Researcher: The target is Amidohydrolase 2 from Gammaproteobacteria: MKIIDPHLHLFNLAEGQYGWLQPENPPYWDDKPRICRDFSEQDLVLPSSVTLGGFVHIEAGFDNHNPWREIAWLEKACTTPLRTIGCVDLTLPKSAFDMQIAALTGYKSLVGVRHILDDDAIVLLSNAQVLQNLATLEKESLIFEAQFDANDSSAVDMFLRAMQRFPALNIALNHAGFPPPSGDENWKANGKKLASLPNLYVKASGWEMSDREFPLPTMADRIQSLVDTFGEDRVMLASNFPLTLFRTSYASLWQAYLSFDFPHAVQEKLCYQNACRFYRF

The starting design is a 68-residue minibinder: MALEDMDYDELEAEYRATRRELDRVKAEFVAFLDENGLGDAGPEAQEYRARQYGLRDRPREIDRLMHR

Predicted starting complex, target first:
């Protein structure tokens, strides 16, 4: 089976800043030291029956004031087919934002950007400057990585309102909006609302963020719910490596995904074809 | 009581109370924007934004203390 992993991070601690990995900075996870080390494409170890056909690197705090430095490093360091998502500040004045975009789009791997929303989703998406800069992403055909809690119905409602302004913007919902390991009715209801945006794709990943011991049967159930709600052409499986190490190895995660009871044609879509199309491999 | 003086159970209760209030302010702001327009930058909108930032920062500090 050939796969594309559309959501992972690699670290170069000698060259990058990674403020969020510092123990004095949030997040405050007891197990954070387990990922405070270098990670390269050599760490993406898969079962012998699985071939990594490419991956999408998502901004990881290498140098958020000079986000192009992360992309430059990745393009030199990686031999596996690579696409990158750069860090941006959507609150910048348009001229400064356009300069940031110009610097990033000078790199051949760059296909989109992320400004993490999280608890700031409503404040950011109601900001006139942010809305103006999102229009720039739409105009430039750049992917917007949307990370926020889909259990937050107010944030979902604001997100829908803002994204309806940008029908040609390609949007990837990070981590499926954090499906819970139990009590998923609110998440499912909000997922149905999100699915009304035909330009929204979903990355099913980051299970360790909700529960360091997220159960496999529940994971399979959540993926099936995403397929039912968004359709098999808009769902992608991803790892969130190296954070997946808080729960399981890279190889074990992909082995689990490939063991779930999906028709082979659907499994190829979830693990390869959808990401290949969306991220332009 | 200062957050540094709270025990784990007190911090957990304060975390939940702060999250509930943040959810309430978020819902009020969304309703405000429905009536006044997405992108509103007037003084009332800025007060809603300031309240949310304050309520977001407090759970972050509580989380730090609960895991120290």
């Amino acid at each position: 089976m050939k796969i594309i992993d559309p959501h992972l991070h690699l670290f170069n601690l000698a060259e990058g800043q990674y403020g969020w990995l510092q123990p004095e900075n949030p997040p405050y996870w007891d197990d954070k030291p387990r990922i405070c080390r270098d990670f390269s494409e050599q760490d993406l170890v898969l079962p012998s029956s699985v071939t990594l056909g490419g991956f999408v690197h998502i901004e990881a705090g290498f140098d958020n004031h000079n986000p192009w430095r992360e992309i430059a490093w990745l393009e030199k360091a990686c031999t596996t087919p690579l696409r990158t998502i750069g860090c941006v500040d959507l609150t910048l004045p348009k001229s400064a934002f356009d300069m940031q975009i110009a610097a990033l789009t000078g790199y051949k791997s760059l296909v989109g950007v992320r400004h993490i929303l999280d608890d700031d989703a409503i404040v950011l998406l109601s900001n006139a400057q942010v809305l103006q800069n999102l229009a720039t992403l739409e105009k430039e055909s750049l992917i917007f990585e949307a990370q926020f809690d889909a259990n937050d119905s107010s944030a979902v409602d604001m997100f829908l309102r803002a994204m309806q302004r940008f029908p040609a913007l390609n949007i990837a919902l990070n981590h499926a909006g954090f499906p819970p390991p139990s009590g998923d009715e609110n998440w499912k209801a909000n997922g149905k609302k999100l699915a009304s945006l035909p330009n929204l794709y979903v990355k099913a990943s980051g299970w360790e963020m909700s529960d360091r011991e997220f159960p496999l049967p529940t994971m399979a159930d959540r993926i099936q719910s995403l397929v039912d709600t968004f359709g098999e052409d808009r769902v992608m499986l991803a790892s969130n490596f190296p954070l997946t190490l808080f729960r399981t190895s890279y190889a074990s995660l992909w082995q689990a995904y490939l063991s779930f009871d999906f028709p082979h044609a659907v499994q190829e879509k979830l693990c390869y074809q959808n990401a290949c199309r969306f991220y332009r491999f | 009581m200062a957050l540094e003086d709270m025990d784990y159970d007190e911090l957990e209760a304060e975390y939940r109370a702060t999250r509930r209030e943040l959810d309430r302010v978020k819902a009020e702001f969304v309703a405000f924007l429905d009536e006044n327009g997405l992108g509103d930058a007037g003084p009332e909108a800025q007060e809603y934004r300031a309240r949310q930032y304050g309520l977001r920062d407090r759970p972050r500090e509580i989380d730090r203390l609960m895991h120290r």

Where do they meet?

Modeller: The binder's two helices and connecting loop cover a helical patch of the target that includes I122, V123, S126, L131 and M158. Around it lie the target's acidic D119, D120 and D152, basic R161 and R165, and a loop carrying Y28. All structures and outcomes here are computed rather than measured.

Researcher: What comes of D to T at position 7 with E to K at position 12?

Modeller: The pair is predicted to be tolerated, with no real gain. Neither binder position, in a loop and helix 1 respectively, holds a contact before or after. The starting design remains the parent, the best so far, from which each mutant is made.

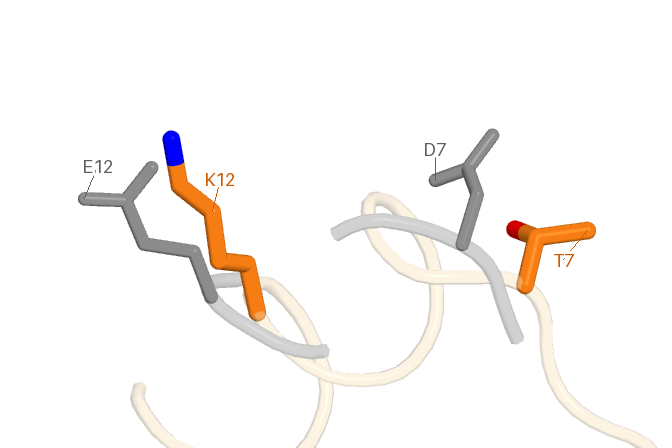
D to T at position 7 and E to K at position 12, old side chains gray and new orange, with no target residue (otherwise blue) near enough to draw. Dashes in these pictures mark polar contacts in a single prediction; a bond that most other predictions lack is treated as absent in the text.

Researcher: And L to Y at position 38 with Y to R at position 53?

Modeller: This mutant is predicted to bind far worse. The binder's loop residue L38 nestles among target S126, L131, M158, R161, A162 and R165. Tyrosine hydrogen-bonds to R161 but otherwise keeps only M158, perhaps being too bulky. Binder R53 also loses its predecessor's contact with target V123, and binder G39 its backbone hydrogen bond to target S126.

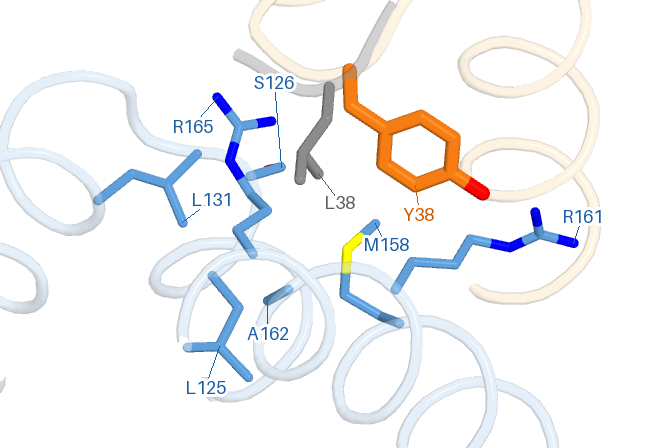
L to Y at position 38, with target S126, L131, M158 and R161.

Researcher: What about D to N at position 40 with R to Q at position 60?

Modeller: It is predicted to bind more tightly and becomes the parent. Both replacements remove a charge, yet loop position 40 still only grazes target S126, as position 60 in helix 2 does target Y28. Elsewhere, binder V30 and H67 gain contacts with target M158 and Y28 respectively. Neither replacement can be credited alone.

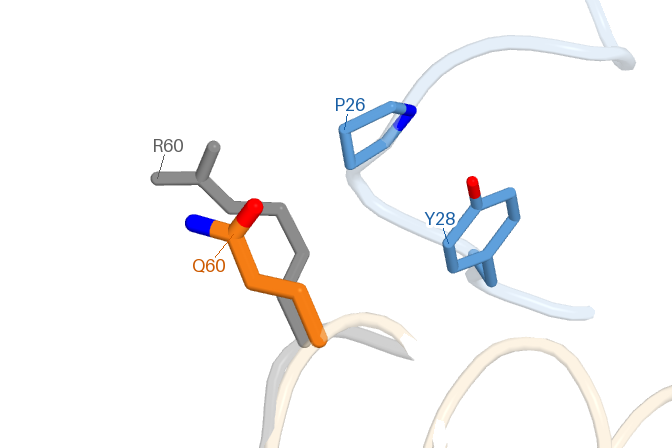
R to Q at position 60, near target P26 and Y28.

Researcher: How about L to S at position 33 with Q to Y at position 52?

Modeller: That is predicted to bind more weakly. L33 in helix 1 rests against target S126 and M158, which serine hardly reaches. Binder Y52 keeps target V123 and adds hydrogen bonds to D119 and D120, but binder K26 loses its salt bridge to D119. The losses plausibly outweigh the new bonds.

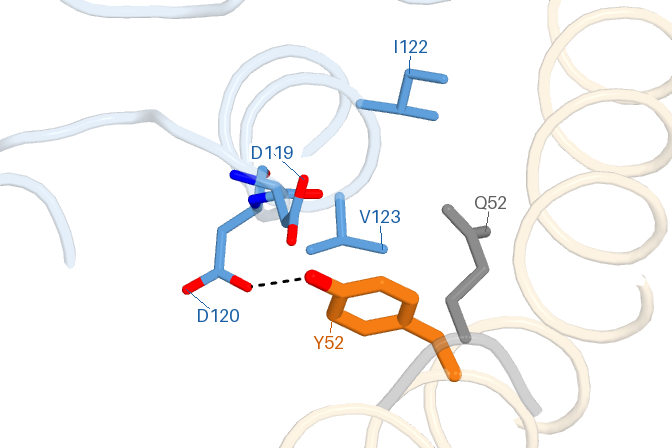
Q to Y at position 52, with target D119, D120, I122 and V123.

Researcher: Take L to F at position 33 with L to Q at position 38.

Modeller: Together they are predicted to be very damaging. Binder F33 retains target S126 and M158. Binder Q38 hydrogen-bonds to the backbone of target L125 and keeps R161 and A162, but leaves S126, L131, M158 and R165. A polar amide probably suits that greasy hollow poorly, though phenylalanine may contribute.

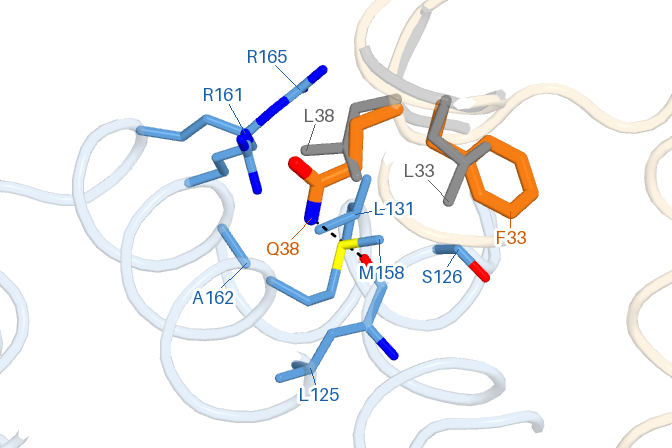
L to Q at position 38 and L to F at position 33, with target L125, S126, M158 and R161.

Researcher: What happens with K to N at position 26 and H to R at position 67?

Modeller: The mutant is predicted to bind much more weakly. K26 in helix 1 forms salt bridges with target D119 and D152, whereas short, neutral asparagine keeps only the contact with I122. Binder R67 adds a hydrogen bond to the backbone of target Y28, apparently too little compensation. The binder's G39 backbone bond also goes.

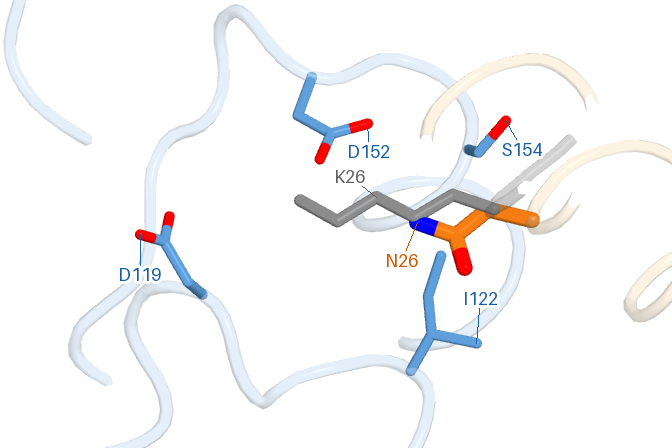
K to N at position 26, with target D119, I122 and D152.

Researcher: And N to V at position 40 with R to A at position 49?

Modeller: It is predicted to bind far worse. R49 in helix 2 hydrogen-bonds to both the backbone and side chain of target S126. Alanine still touches target V123 but cannot make those bonds, a likely cost. Binder V40 merely brushes S126, as asparagine does, though it could alter the loop.

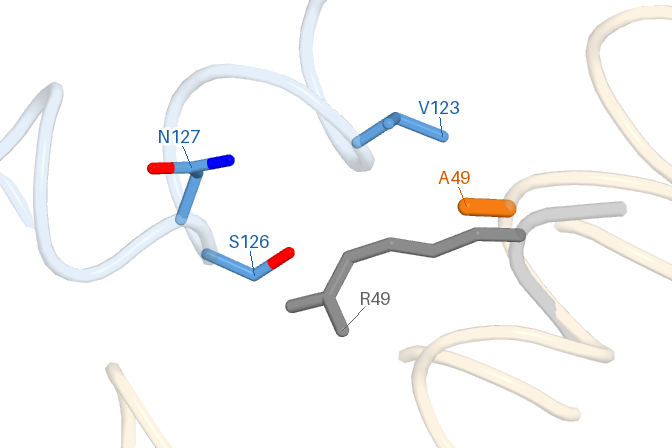
R to A at position 49, with target V123, S126 and N127.

Researcher: What of G to P at position 39 with Q to Y at position 52?

Modeller: These are predicted to be tolerated, and the parent stays. Proline lacks the backbone NH for glycine's bond to target S126, but lies against target A128 and L131, while binder N40 takes up a backbone bond to S126. That exchange may preserve the loop's hold. Binder Y52 again bonds to target D119 and D120.

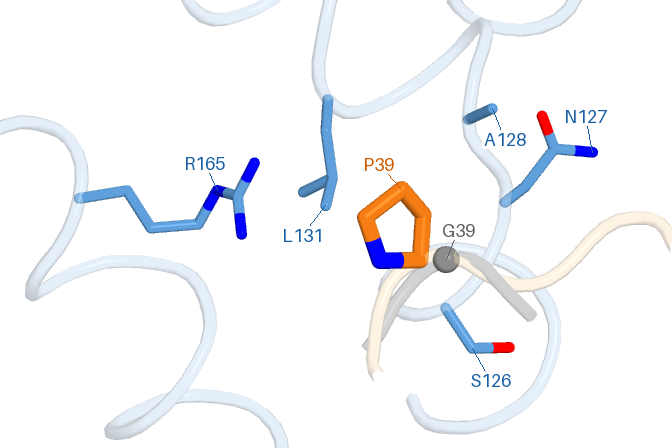
G to P at position 39, with target S126, A128 and L131.

Researcher: Consider L to A at position 33 with N to S at position 40.

Modeller: This pair is predicted to be severely damaging. Binder A33 falls short of leucine's snug fit with target S126 and M158, probably leaving a gap. Position 40 still skims S126, and binder H67 loses target Y28. The two replacements' effects cannot be separated.

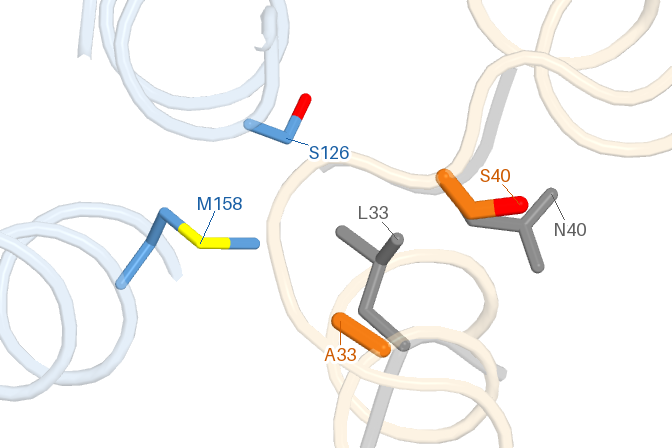
L to A at position 33 and N to S at position 40, with target S126 and M158.

Researcher: How does G to S at position 39 fare with R to H at position 56?

Modeller: It is predicted to bind far worse, and its placement is too uncertain to read new contacts. In the parent, G39 bonds to target S126 and R56 in helix 2 pairs with target D120. Shorter, mostly neutral histidine would presumably lose that salt bridge.

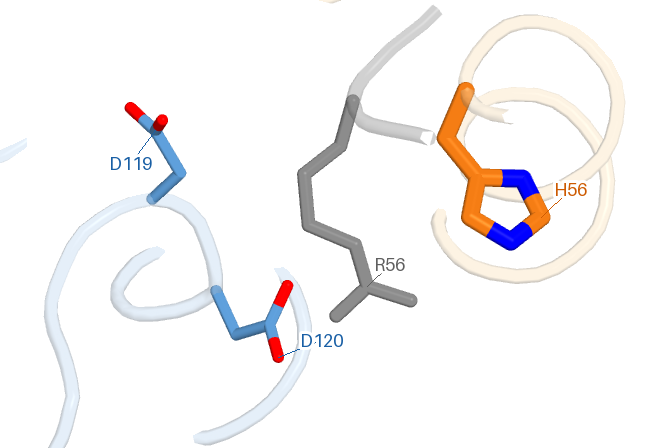
R to H at position 56, overlaid on the parent's pose, with target D119 and D120.

Researcher: And A to I at position 27 with L to P at position 33?

Modeller: The combination is predicted to be highly damaging, with no reliable bound structure. Binder A27 scarcely meets target S154, while L33 sits against target S126 and M158. Proline could both remove that packing and distort helix 1, but this is inference.

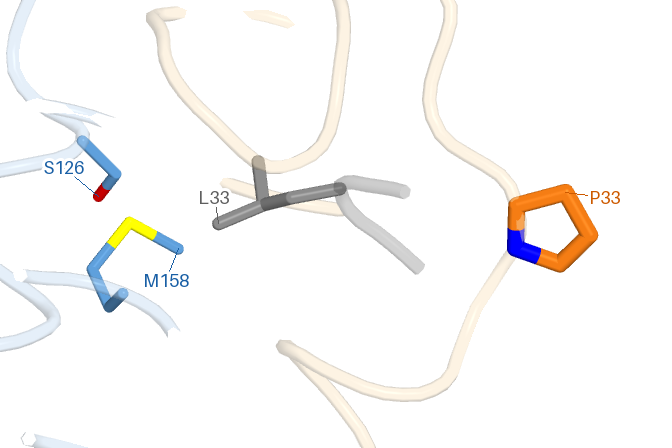
L to P at position 33, overlaid on the parent's pose, with target S126 and M158.

Researcher: What about D to T at position 7 with A to E at position 27?

Modeller: It is predicted to bind about as well as the parent, which is kept. Position 7 stays clear of the target. Either side chain at 27 only grazes target S154, suggesting room for glutamate at this edge.

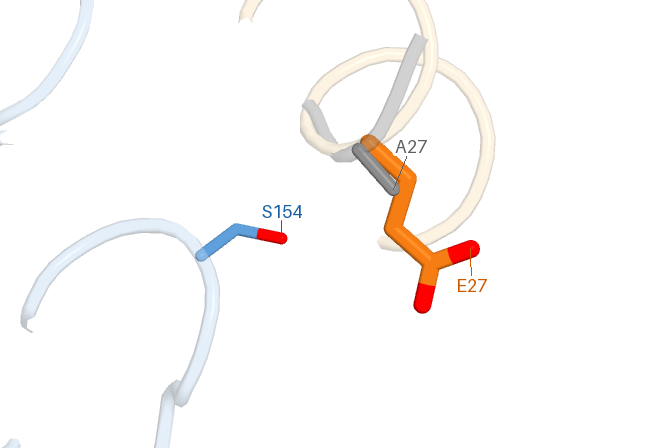
A to E at position 27, beside target S154.

Researcher: Take R to V at position 19 with R to D at position 64.

Modeller: That mutant is predicted to bind worse. In helix 1, valine cannot make R19's salt bridge to target D119, and binder K26 loses its bridge there too. In helix 2, aspartate gives up R64's contact with target Y28. Either replacement could be responsible.

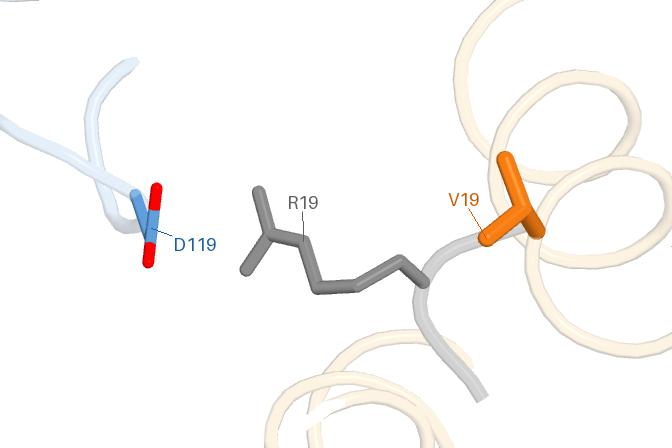
R to V at position 19, with target D119.

Researcher: What follows from F to L at position 29 with R to A at position 49?

Modeller: It is predicted to bind far more weakly, with no dependable placement. In the parent, F29 in helix 1 covers target I122 and S126, and R49 hydrogen-bonds to that same serine. Shrinking both plausibly strips away support around S126.

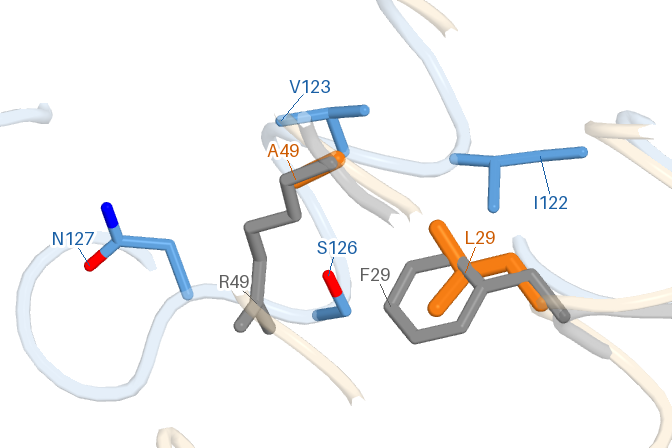
F to L at position 29 and R to A at position 49, with target I122, V123 and S126.

Researcher: And D to T at position 7 with P to L at position 59?

Modeller: This is predicted to bind much more tightly and becomes the parent. Neither position holds a target contact before or after, so direct contacts do not explain it. Elsewhere, binder Y53 gains target D120, and binder Q60 gains target P26. Removing proline may steady helix 2, a reading that fits T7's presence in two neutral mutants, but L59 never appears alone.

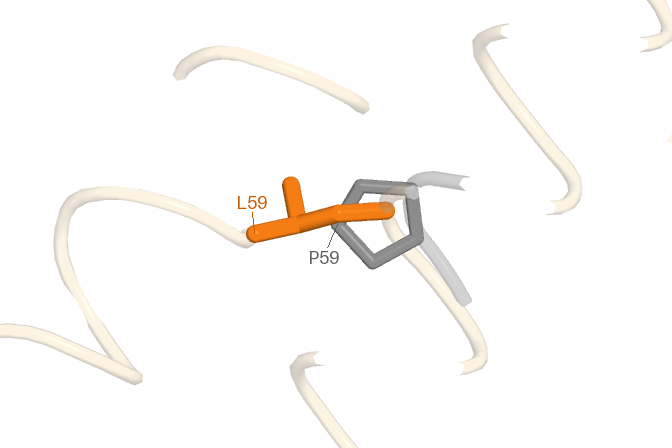
P to L at position 59, with no target residue near enough to draw.

Researcher: How about V to E at position 30 with G to R at position 39?

Modeller: They are predicted to be very damaging, and the new contacts cannot be trusted. V30 in helix 1 sits against target I122 and S154, where glutamate might bury a charge. Arginine at 39 could disturb the loop's bond to target S126 or repel target R165.

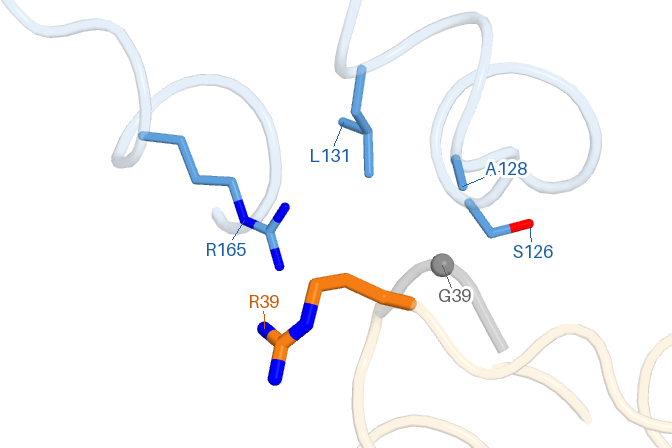
G to R at position 39, overlaid on the parent's pose, with target S126, A128, L131 and R165.

Researcher: What about R to N at position 19 with V to L at position 30?

Modeller: The mutant is predicted to bind much worse. Target D119 loses its salt bridges from binder positions 19 and 26. Binder L30 keeps target S154 but trades I122 for M158, while binder L33 loses target S126 and M158. The larger leucine may crowd its neighbour, though the lost charge could matter as much.

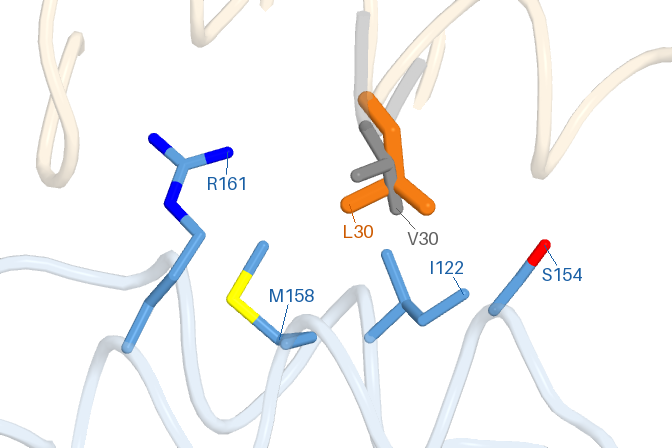
V to L at position 30, with target I122, S154 and M158.

Researcher: Which design comes out best?

Modeller: The one carrying D to T at position 7, D to N at position 40, P to L at position 59 and R to Q at position 60. It is predicted to bind far better than the start, with a confidently modelled interface: MALEDMTYDELEAEYRATRRELDRVKAEFVAFLDENGLGNAGPEAQEYRARQYGLRDRLQEIDRLMHR

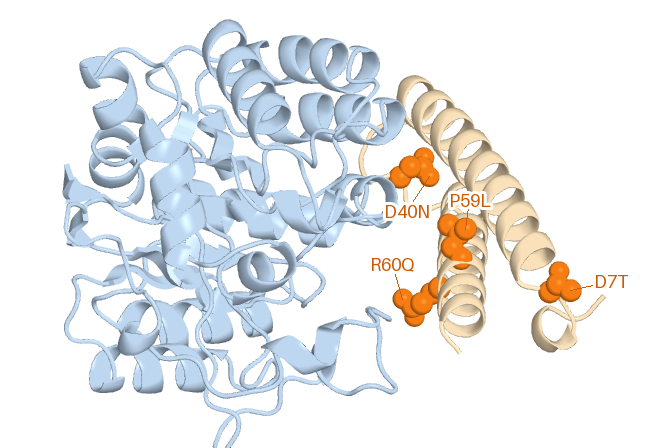
The final complex, target pale blue and binder pale orange, with side chains that differ from the start as orange spheres.

Researcher: What does this target want from a binder?

Modeller: With the caution that the replacements come in pairs, the predictions favor a closely fitted hydrophobic centre: binder F29 and V30 on target I122, and leucines at 33 and 38 around target M158. They favor hydrogen bonds to target S126 from binder R49 and the loop backbone, and long positive side chains at 19, 26 and 56 facing the target's aspartates. Helix 2, lying across target V123, D120 and Y28, appears best without proline.

Avoid shrinking position 33, putting bulkier or polar residues at 30 or 38, removing those positive charges, or placing proline within a helix. Extra hydrogen bonds do not appear to repay lost packing or salt bridges.